# Mutating a nanobody against an ArsR regulatory protein

The target, an ArsR regulatory protein from Actinomycetes: MPEEVLAIINAIGNSARTEMLRHLSSRAMSTRELADAVGVEHSRILRHLAVLEDLDLVVADHPRGQRRGVGRVVLWTTNRKRVEELGRRWTDYATSRRPSSAAQD

The starting nanobody (VHH): QVQLVESGGGLVQAGGSLRLSCAASGSLSSFAAVGWYRQAPGKQRDFLAVIFNTDRTNYADSVKGRFTISRDNAKNTAYLQMNSLKVEDTAVYYCAAWRSGKDATDYWGQGTQVTVSS

In silico complex, binder last:
């Protein structure tokens, strides 16, 4: 299984992370807004965002080095292009269609 | 490796306008976001504006309505249109571009000086 297909399975195999992606597609949101919208504790939102960001599925309105500071609120949005790409790669794998960079079995 | 180069800074009278450009040596569309920051001497780097790869934008309250971020992916260039400039807008202006991802690197330009005279 290609690493990128495994990555999307691990990301979307969690209902909270899938709901976060849906909310962040409609508007940019803070971690507190996300916690309220998804109905989970703020610390869980932070851990989910870390997983999603490492997979390039969400993007912050500040680069990593600029997120700290008094009163700074970071807003998040879904990286639509990346979500669509991973979804396409998952679909291609699941239907035995070959992406250009993978070998067929 | 992508390089960012800002241009369009200079001296301008209060009430005037400037358009800053941020030229990327590679594909600007490969970034999840592109943003503008500024830093006056002795101050921390301030956020101004961001444009996401979805073309959604966000602005700091201090510049909302006066500054407009945009991009032209065909030219690999982002822009900051600055209107109604104030002496308080005097700073070095930086563009930044970033991706998400485990090993993502933030990219910064060298900065361009904007000086607003009264």
């Amino acid at each position: 299984m290609p690493e990128e297909v495994l990555a999307i399975i691990n990301a979307i195999g969690n209902s909270a992370r899938t709901e976060m992606l849906r909310h962040l597609s409609s508007r940019a949101m803070s971690t507190r807004e996300l916690a309220d919208a998804v109905g989970v504790e703020h610390s869980r939102i932070l851990r989910h965002l870390a997983v999603l960001e490492d997979l390039d599925l969400v993007v912050a309105d500040h680069p990593r080095g600029q997120r700290r500071g008094v009163g700074r609120v970071v807003l998040w949005t879904t990286n639509r292009k990346r979500v669509e790409e991973l979804g396409r790669r998952w679909t291609d794998y699941a239907t035995s269609r070959r992406p250009s960079s993978a070998a067929q079995d | 490796q992508v390089q960012l180069v800002e241009s369009g800074g200079g001296l301008v009278q209060a009430g005037g306008s400037l358009r800053l450009s941020c030229a990327a040596s590679g594909s600007l569309s490969s970034f999840a976001a592109v943003g503008w920051y500024r830093q006056a001497p002795g101050k921390q780097r301030d956020f101004l504006a961001v444009i996401f790869n979805t073309d959604r934008t966000n602005y700091a309250d201090s510049v909302k309505g006066r500054f407009t971020i945009s991009r032209d992916n065909a030219k690999n260039t982002a822009y900051l249109q600055m209107n109604s400039l104030k002496v308080e807008d005097t700073a070095v202006y930086y563009c930044a571009a970033w991706r998400s991802g485990k090993d993502a690197t933030d990219y910064w330009g060298q900065g361009t000086q904007v000086t607003v005279s009264s």

The site centred on a target strand around V59 and A60 and the following loop, D61 to R67, with acidic E53, D54 and D56 alongside. The nanobody's A32 and F52 lay against the strand, while its Y37, F47, W98 and W108 gathered around target H62 and P63. Its CDR3 loop reached the acidic patch and target R64.

All structures and binding outcomes here came from a structure prediction model rather than from experiment. Residues are numbered sequentially along each chain, not by an antibody scheme. Mutations are always in the nanobody, and each design is compared with the parent sequence, the best one up to that point.

## N53→D, N58→Y and S100→H

With N53→D, N58→Y and S100→H, predicted binding was far weaker, and the model could not place the nanobody reliably. In the parent sequence, N53 hydrogen-bonded to target N79, N58 grazed the surface, and S100 nestled against target E53 and D56. Histidine may have crowded that spot, but the three effects could not be separated.

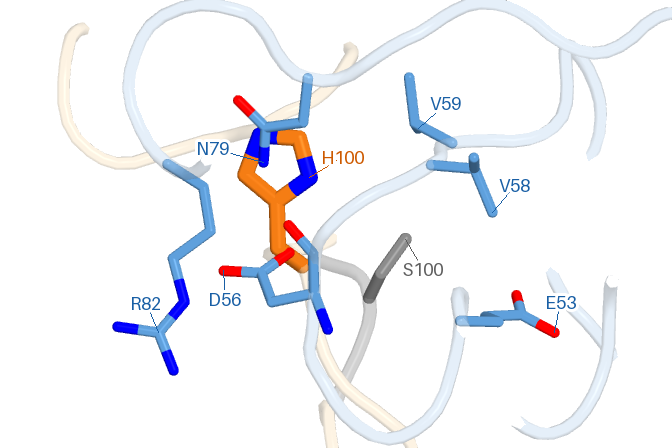
S100→H overlaid on the parent pose near target E53, D56 and V58, with the old side chain gray, the new one orange and target residues blue. Here and below, any dashes link polar atoms that lie close in one sampled model; only those that persist from model to model count as bonds in the text.

## A104→Y

A104→Y left predicted binding essentially unchanged. The CDR3 alanine had made no lasting contact, whereas tyrosine lay against target R64 and hydrogen-bonded to its backbone. However, the nanobody's G101 and D106 lost their bonds to that loop, so the gains and losses may have cancelled.

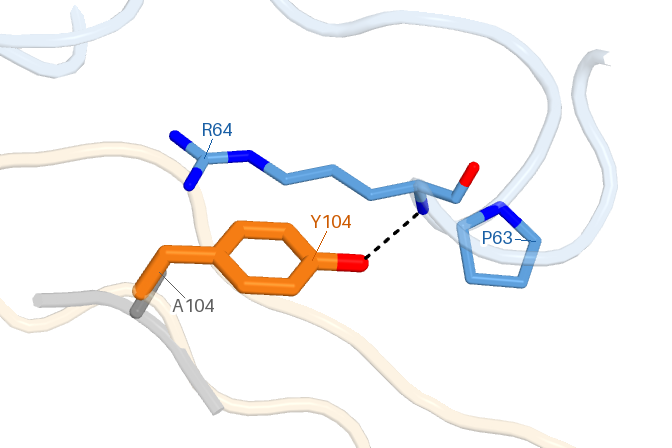
A104→Y beside target P63 and R64.

## V50→N and R56→L

Pairing V50→N with R56→L in CDR2 made little difference to predicted binding. Asparagine turned a glancing contact with target D61 into a hydrogen bond to its backbone, while leucine gave up the arginine's packing on target R27 and A28. Either both changes were minor or they offset each other.

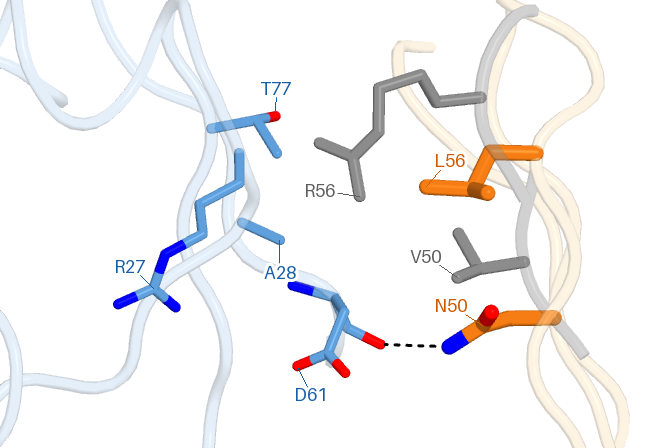
V50→N and R56→L with target R27, A28, D61 and T77.

## S100→Y

S100→Y alone weakened predicted binding. Serine had touched target E53 and hydrogen-bonded to D56 and the V58 backbone. Tyrosine rested on target D56, V59 and N79 without those bonds, and the nanobody's F52 lost contact with target T77. The ring was probably too bulky for this polar corner.

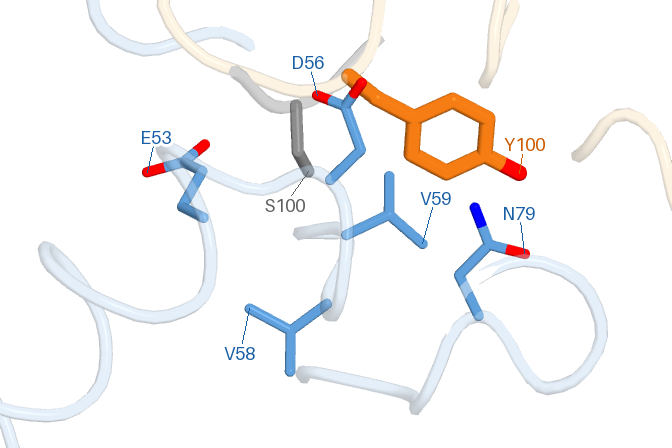
S100→Y among target E53, D56, V58, V59 and N79.

## W98→R

After W98→R, predicted binding was much weaker, with no dependable pose. This CDR3 tryptophan had covered target D61, H62 and P63 and hydrogen-bonded to the A60 backbone. A flexible, charged arginine presumably could not replace that broad, flat surface at the centre of the interface.

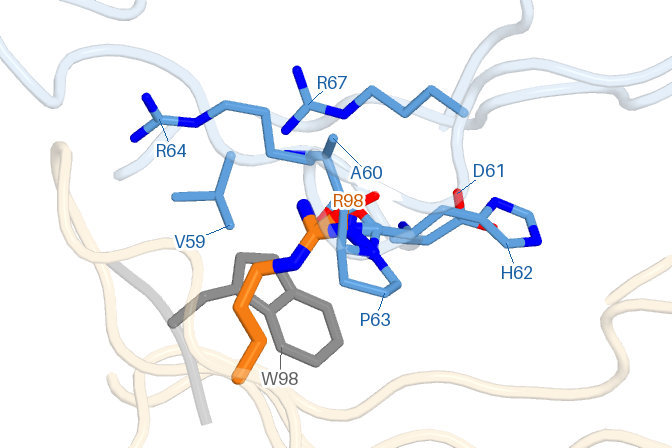
W98→R beside target A60, D61, H62 and P63.

## F52→Q, G101→Y and D106→L

Combining F52→Q, G101→Y and D106→L gave far weaker predicted binding and no trustworthy arrangement of the chains. F52 had packed on the target strand, G101 had bonded backbone to backbone with target E53, and D106 had held the backbone of target R64 and G65. Any of these changes could have been responsible.

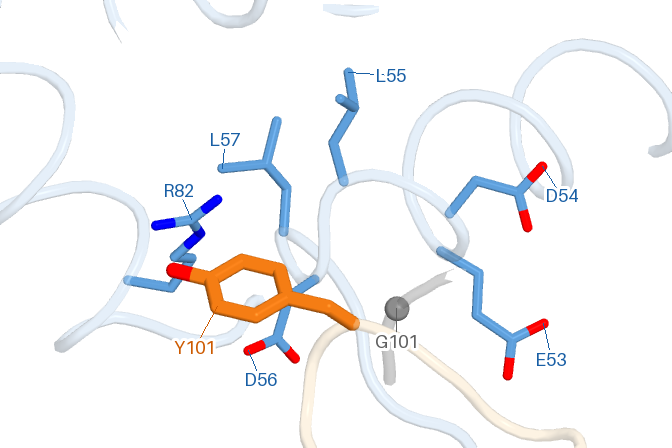
G101→Y overlaid on the parent pose near target E53, D54, L55 and D56.

## R56→I and K102→P

Predicted binding held level with R56→I and K102→P. Isoleucine left target R27 and A28 and only brushed T77. Proline, which has no amide hydrogen, replaced the lysine's backbone bond to target D54 with simple packing. Neither original side chain appeared essential.

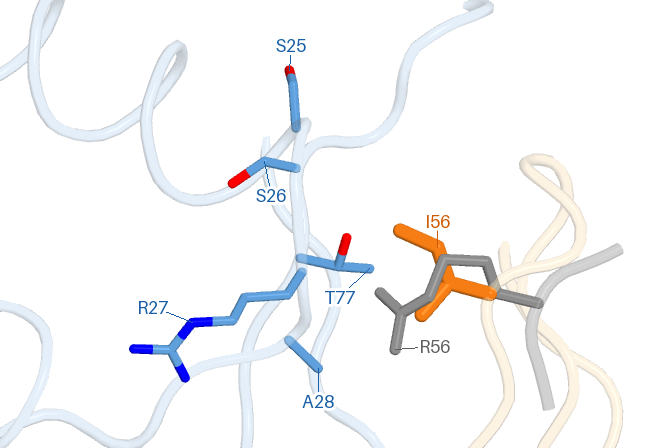
R56→I near target R27, A28 and T77.

## N58→P

The CDR2 mutation N58→P made predicted binding weaker. Asparagine had only skimmed target D61 and L75, and proline made no persistent contact, so the contacts explained little. Proline may have disturbed the nanobody's own strand.

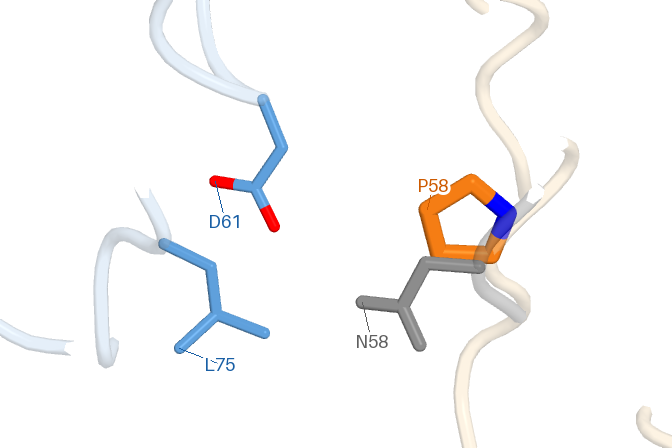
N58→P near target D61 and L75.

## A32→E, S100→Y and G101→R

A32→E, S100→Y and G101→R together left predicted binding far weaker, and the pose became uncertain. Glutamate put a charge where the CDR1 alanine had touched hydrophobic target V59, while large side chains replaced small ones beside target E53. The fall exceeded that for S100→Y alone, suggesting that at least one other mutation added to it.

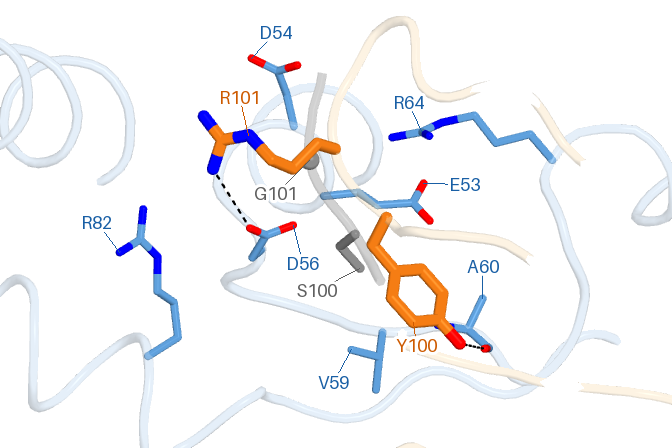
S100→Y and G101→R near target E53, D54, D56 and R64.

## S100→T and D106→E

The conservative pair S100→T and D106→E had no appreciable effect on predicted binding. Threonine kept the packing on target D56 and the bond to the V58 backbone. Glutamate still touched target P63 and bonded to the G65 backbone, though no longer to R64. Modest increases in size seemed tolerable here.

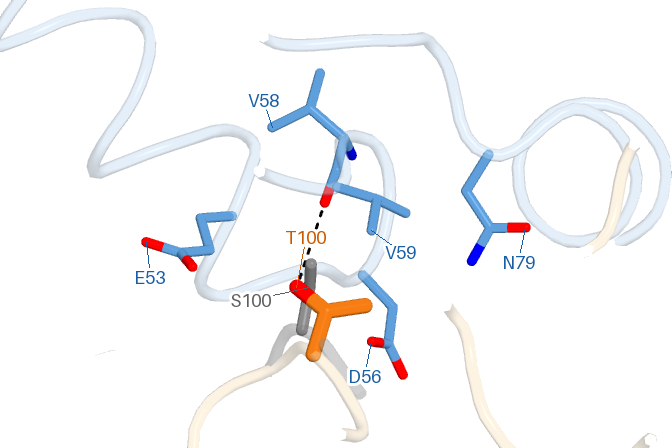
S100→T among target E53, D56 and V58.

## S29→F

With S29→F in CDR1, predicted binding stayed about the same. Serine had no regular partner, and phenylalanine merely grazed target K81, probably burying too little surface to matter.

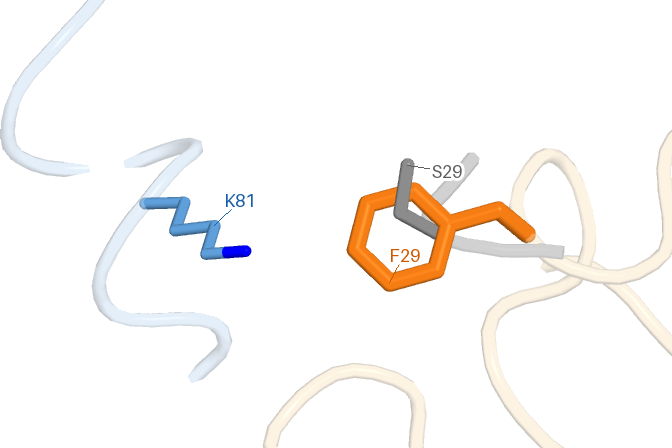
S29→F near target K81.

## F52→W and S100→D

F52→W with S100→D strengthened predicted binding, and this design became the parent sequence. Tryptophan kept the packing on target V59, D61 and T77, extended it to A28 and A60, and added hydrogen bonding to the strand's backbone. Aspartate formed a salt bridge with target R67, but sat close to the like charge of E53. Neither mutation could be credited alone.

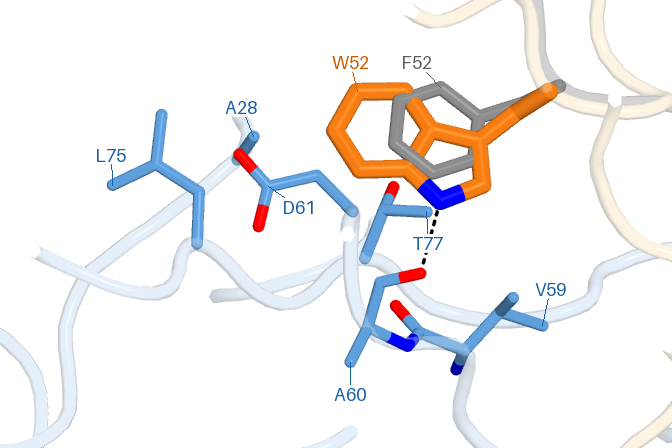
F52→W against target A28, V59, A60, D61 and T77.

## W52→F, A104→Y and D106→E

Predicted binding was weaker after W52→F, A104→Y and D106→E. Phenylalanine lost the tryptophan's backbone bonds and its reach to target A28. Tyrosine again engaged target R64, but glutamate made only fleeting contact with that loop. The nanobody's D100 remained, perhaps a poor neighbour for the acidic patch without tryptophan to compensate.

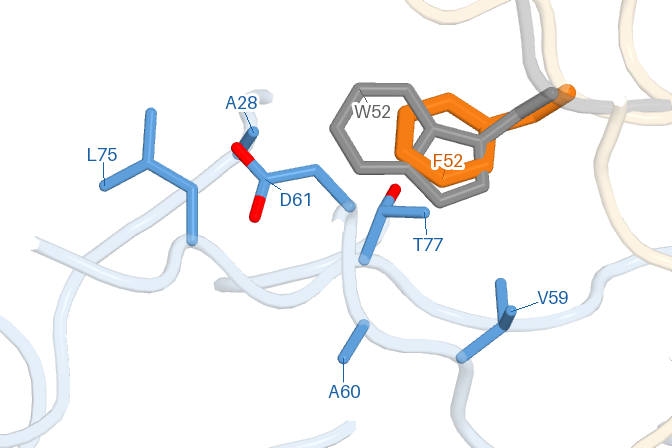
W52→F against target A28, V59, A60, D61 and T77.

## W52→F, D100→G and A104→Y

W52→F, D100→G and A104→Y produced stronger predicted binding and were all carried into the parent sequence. Phenylalanine again covered less than tryptophan, and tyrosine again lay on target R64. Glycine gave up the salt bridge to target R67, but removed the charge beside E53 and bonded through its backbone to D56.

This sequence differed from the earlier, neutral A104→Y design only in having glycine for serine at 100. That pointed to glycine as the useful change, perhaps because it let CDR3 settle closely against the acidic patch.

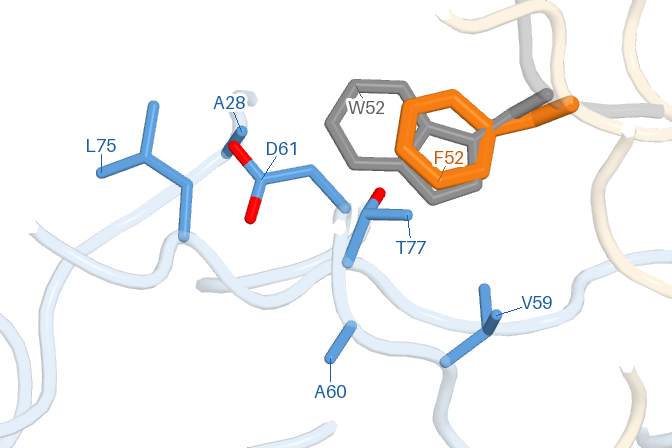
W52→F beside target V59, D61 and T77.

## Y104→K

Y104→K made predicted binding stronger again, and the lysine joined the parent sequence. It lost the tyrosine's bond to the target R64 backbone but still packed on that residue, and it formed a salt bridge with target D54. The nanobody's R99 and D106 also gained bonds to R64. These gains apparently outweighed placing a positive charge near the arginine.

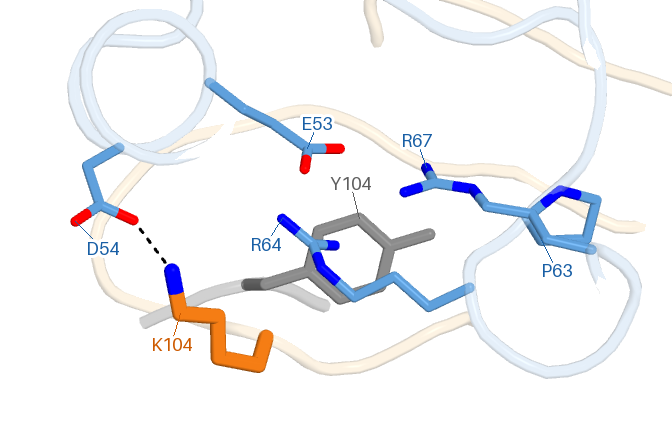
Y104→K among target E53, D54 and R64.

## F52→Q, R56→Y and D106→L

Introducing F52→Q, R56→Y and D106→L led to much weaker predicted binding. Glutamine added hydrogen bonds to target A60 and T77, and tyrosine gained packing on target A28, L75 and T77. Leucine, however, could not keep the aspartate's bonds to the target R64 and G65 backbone, and the nanobody's Y37 lost its contacts with target H62, P63 and Q66. A looser grip on the loop was a plausible cause, though no mutation was isolated.

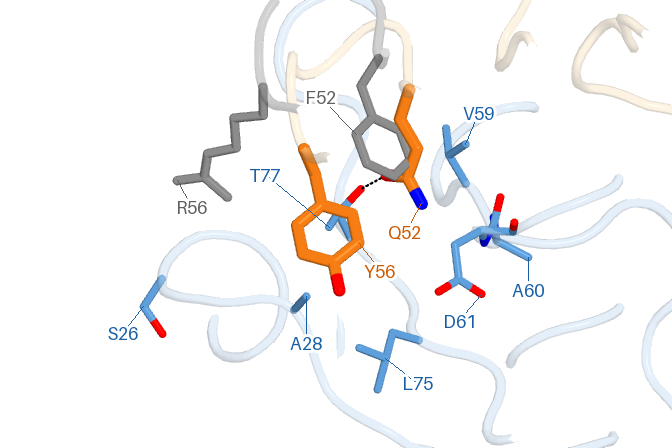
F52→Q and R56→Y near target A28, V59, A60, L75 and T77.

## R99→H, G101→R and D106→Y

Predicted binding was far weaker with R99→H, G101→R and D106→Y, all in CDR3. Position 99 lost its backbone bond to target R64. Arginine touched target D56 but forfeited the glycine's backbone pairing with E53, and tyrosine held target R64 but not G65. Together they probably distorted a loop that bound largely through its main chain.

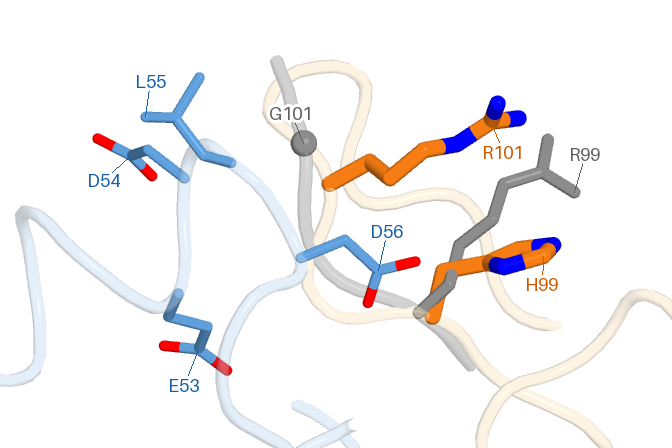
R99→H and G101→R beside target E53, D54 and D56.

## W98→I and K104→R

W98→I with K104→R weakened predicted binding. Arginine kept the lysine's contacts, including the salt bridge to target D54. Isoleucine still touched target H62 and P63 but lost the packing on D61 and the bonds to the A60 and H62 backbone. Losing tryptophan was therefore the likelier cause, consistent with W98→R.

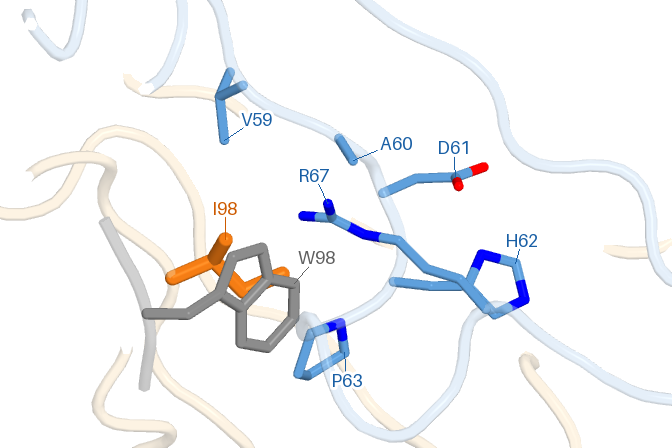
W98→I beside target V59, A60, D61, H62 and P63.

## What the target asked of a binder

The best design overall was the one made by Y104→K: QVQLVESGGGLVQAGGSLRLSCAASGSLSSFAAVGWYRQAPGKQRDFLAVIFNTDRTNYADSVKGRFTISRDNAKNTAYLQMNSLKVEDTAVYYCAAWRGGKDKTDYWGQGTQVTVSS

It differed from the start only by S100→G and A104→K, yet its predicted binding was far stronger and its interface was modelled with confidence.

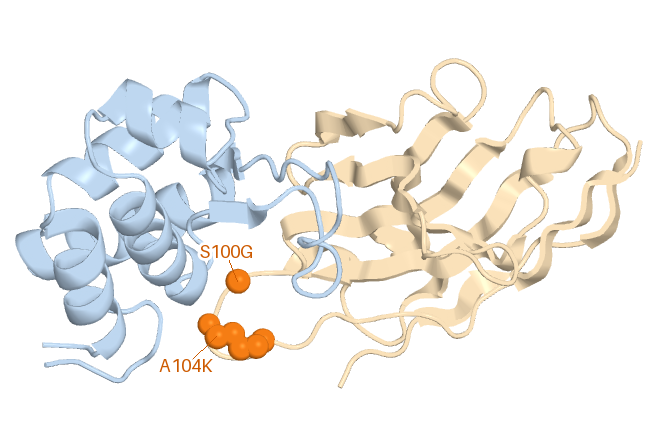
The final complex, with the target pale blue, the nanobody pale orange and side chains that differ from the start as orange spheres.

The predictions favored an aromatic cradle for target H62 and P63, built from the nanobody's W98 and framework Y37, F47 and W108, although the framework residues were never varied. Against the strand at target V59, they favored an aromatic residue at nanobody position 52, with small A32 nearby.

At the acidic patch, the best combination was glycine at CDR3 positions 100 and 101, bonding through the backbone, and lysine at 104 to reach target D54. Aspartate at 106 suited the backbone of target R64 and G65, although several designs lost those bonds without penalty. Nanobody positions 29, 56 and 102 appeared more forgiving.

The predictions argued against replacing W98, putting proline at 58 or placing a bulky ring at 100. Large residues at 101, glutamine at 52 and leucine at 106 also accompanied much weaker predicted binding, but only in combination with other mutations.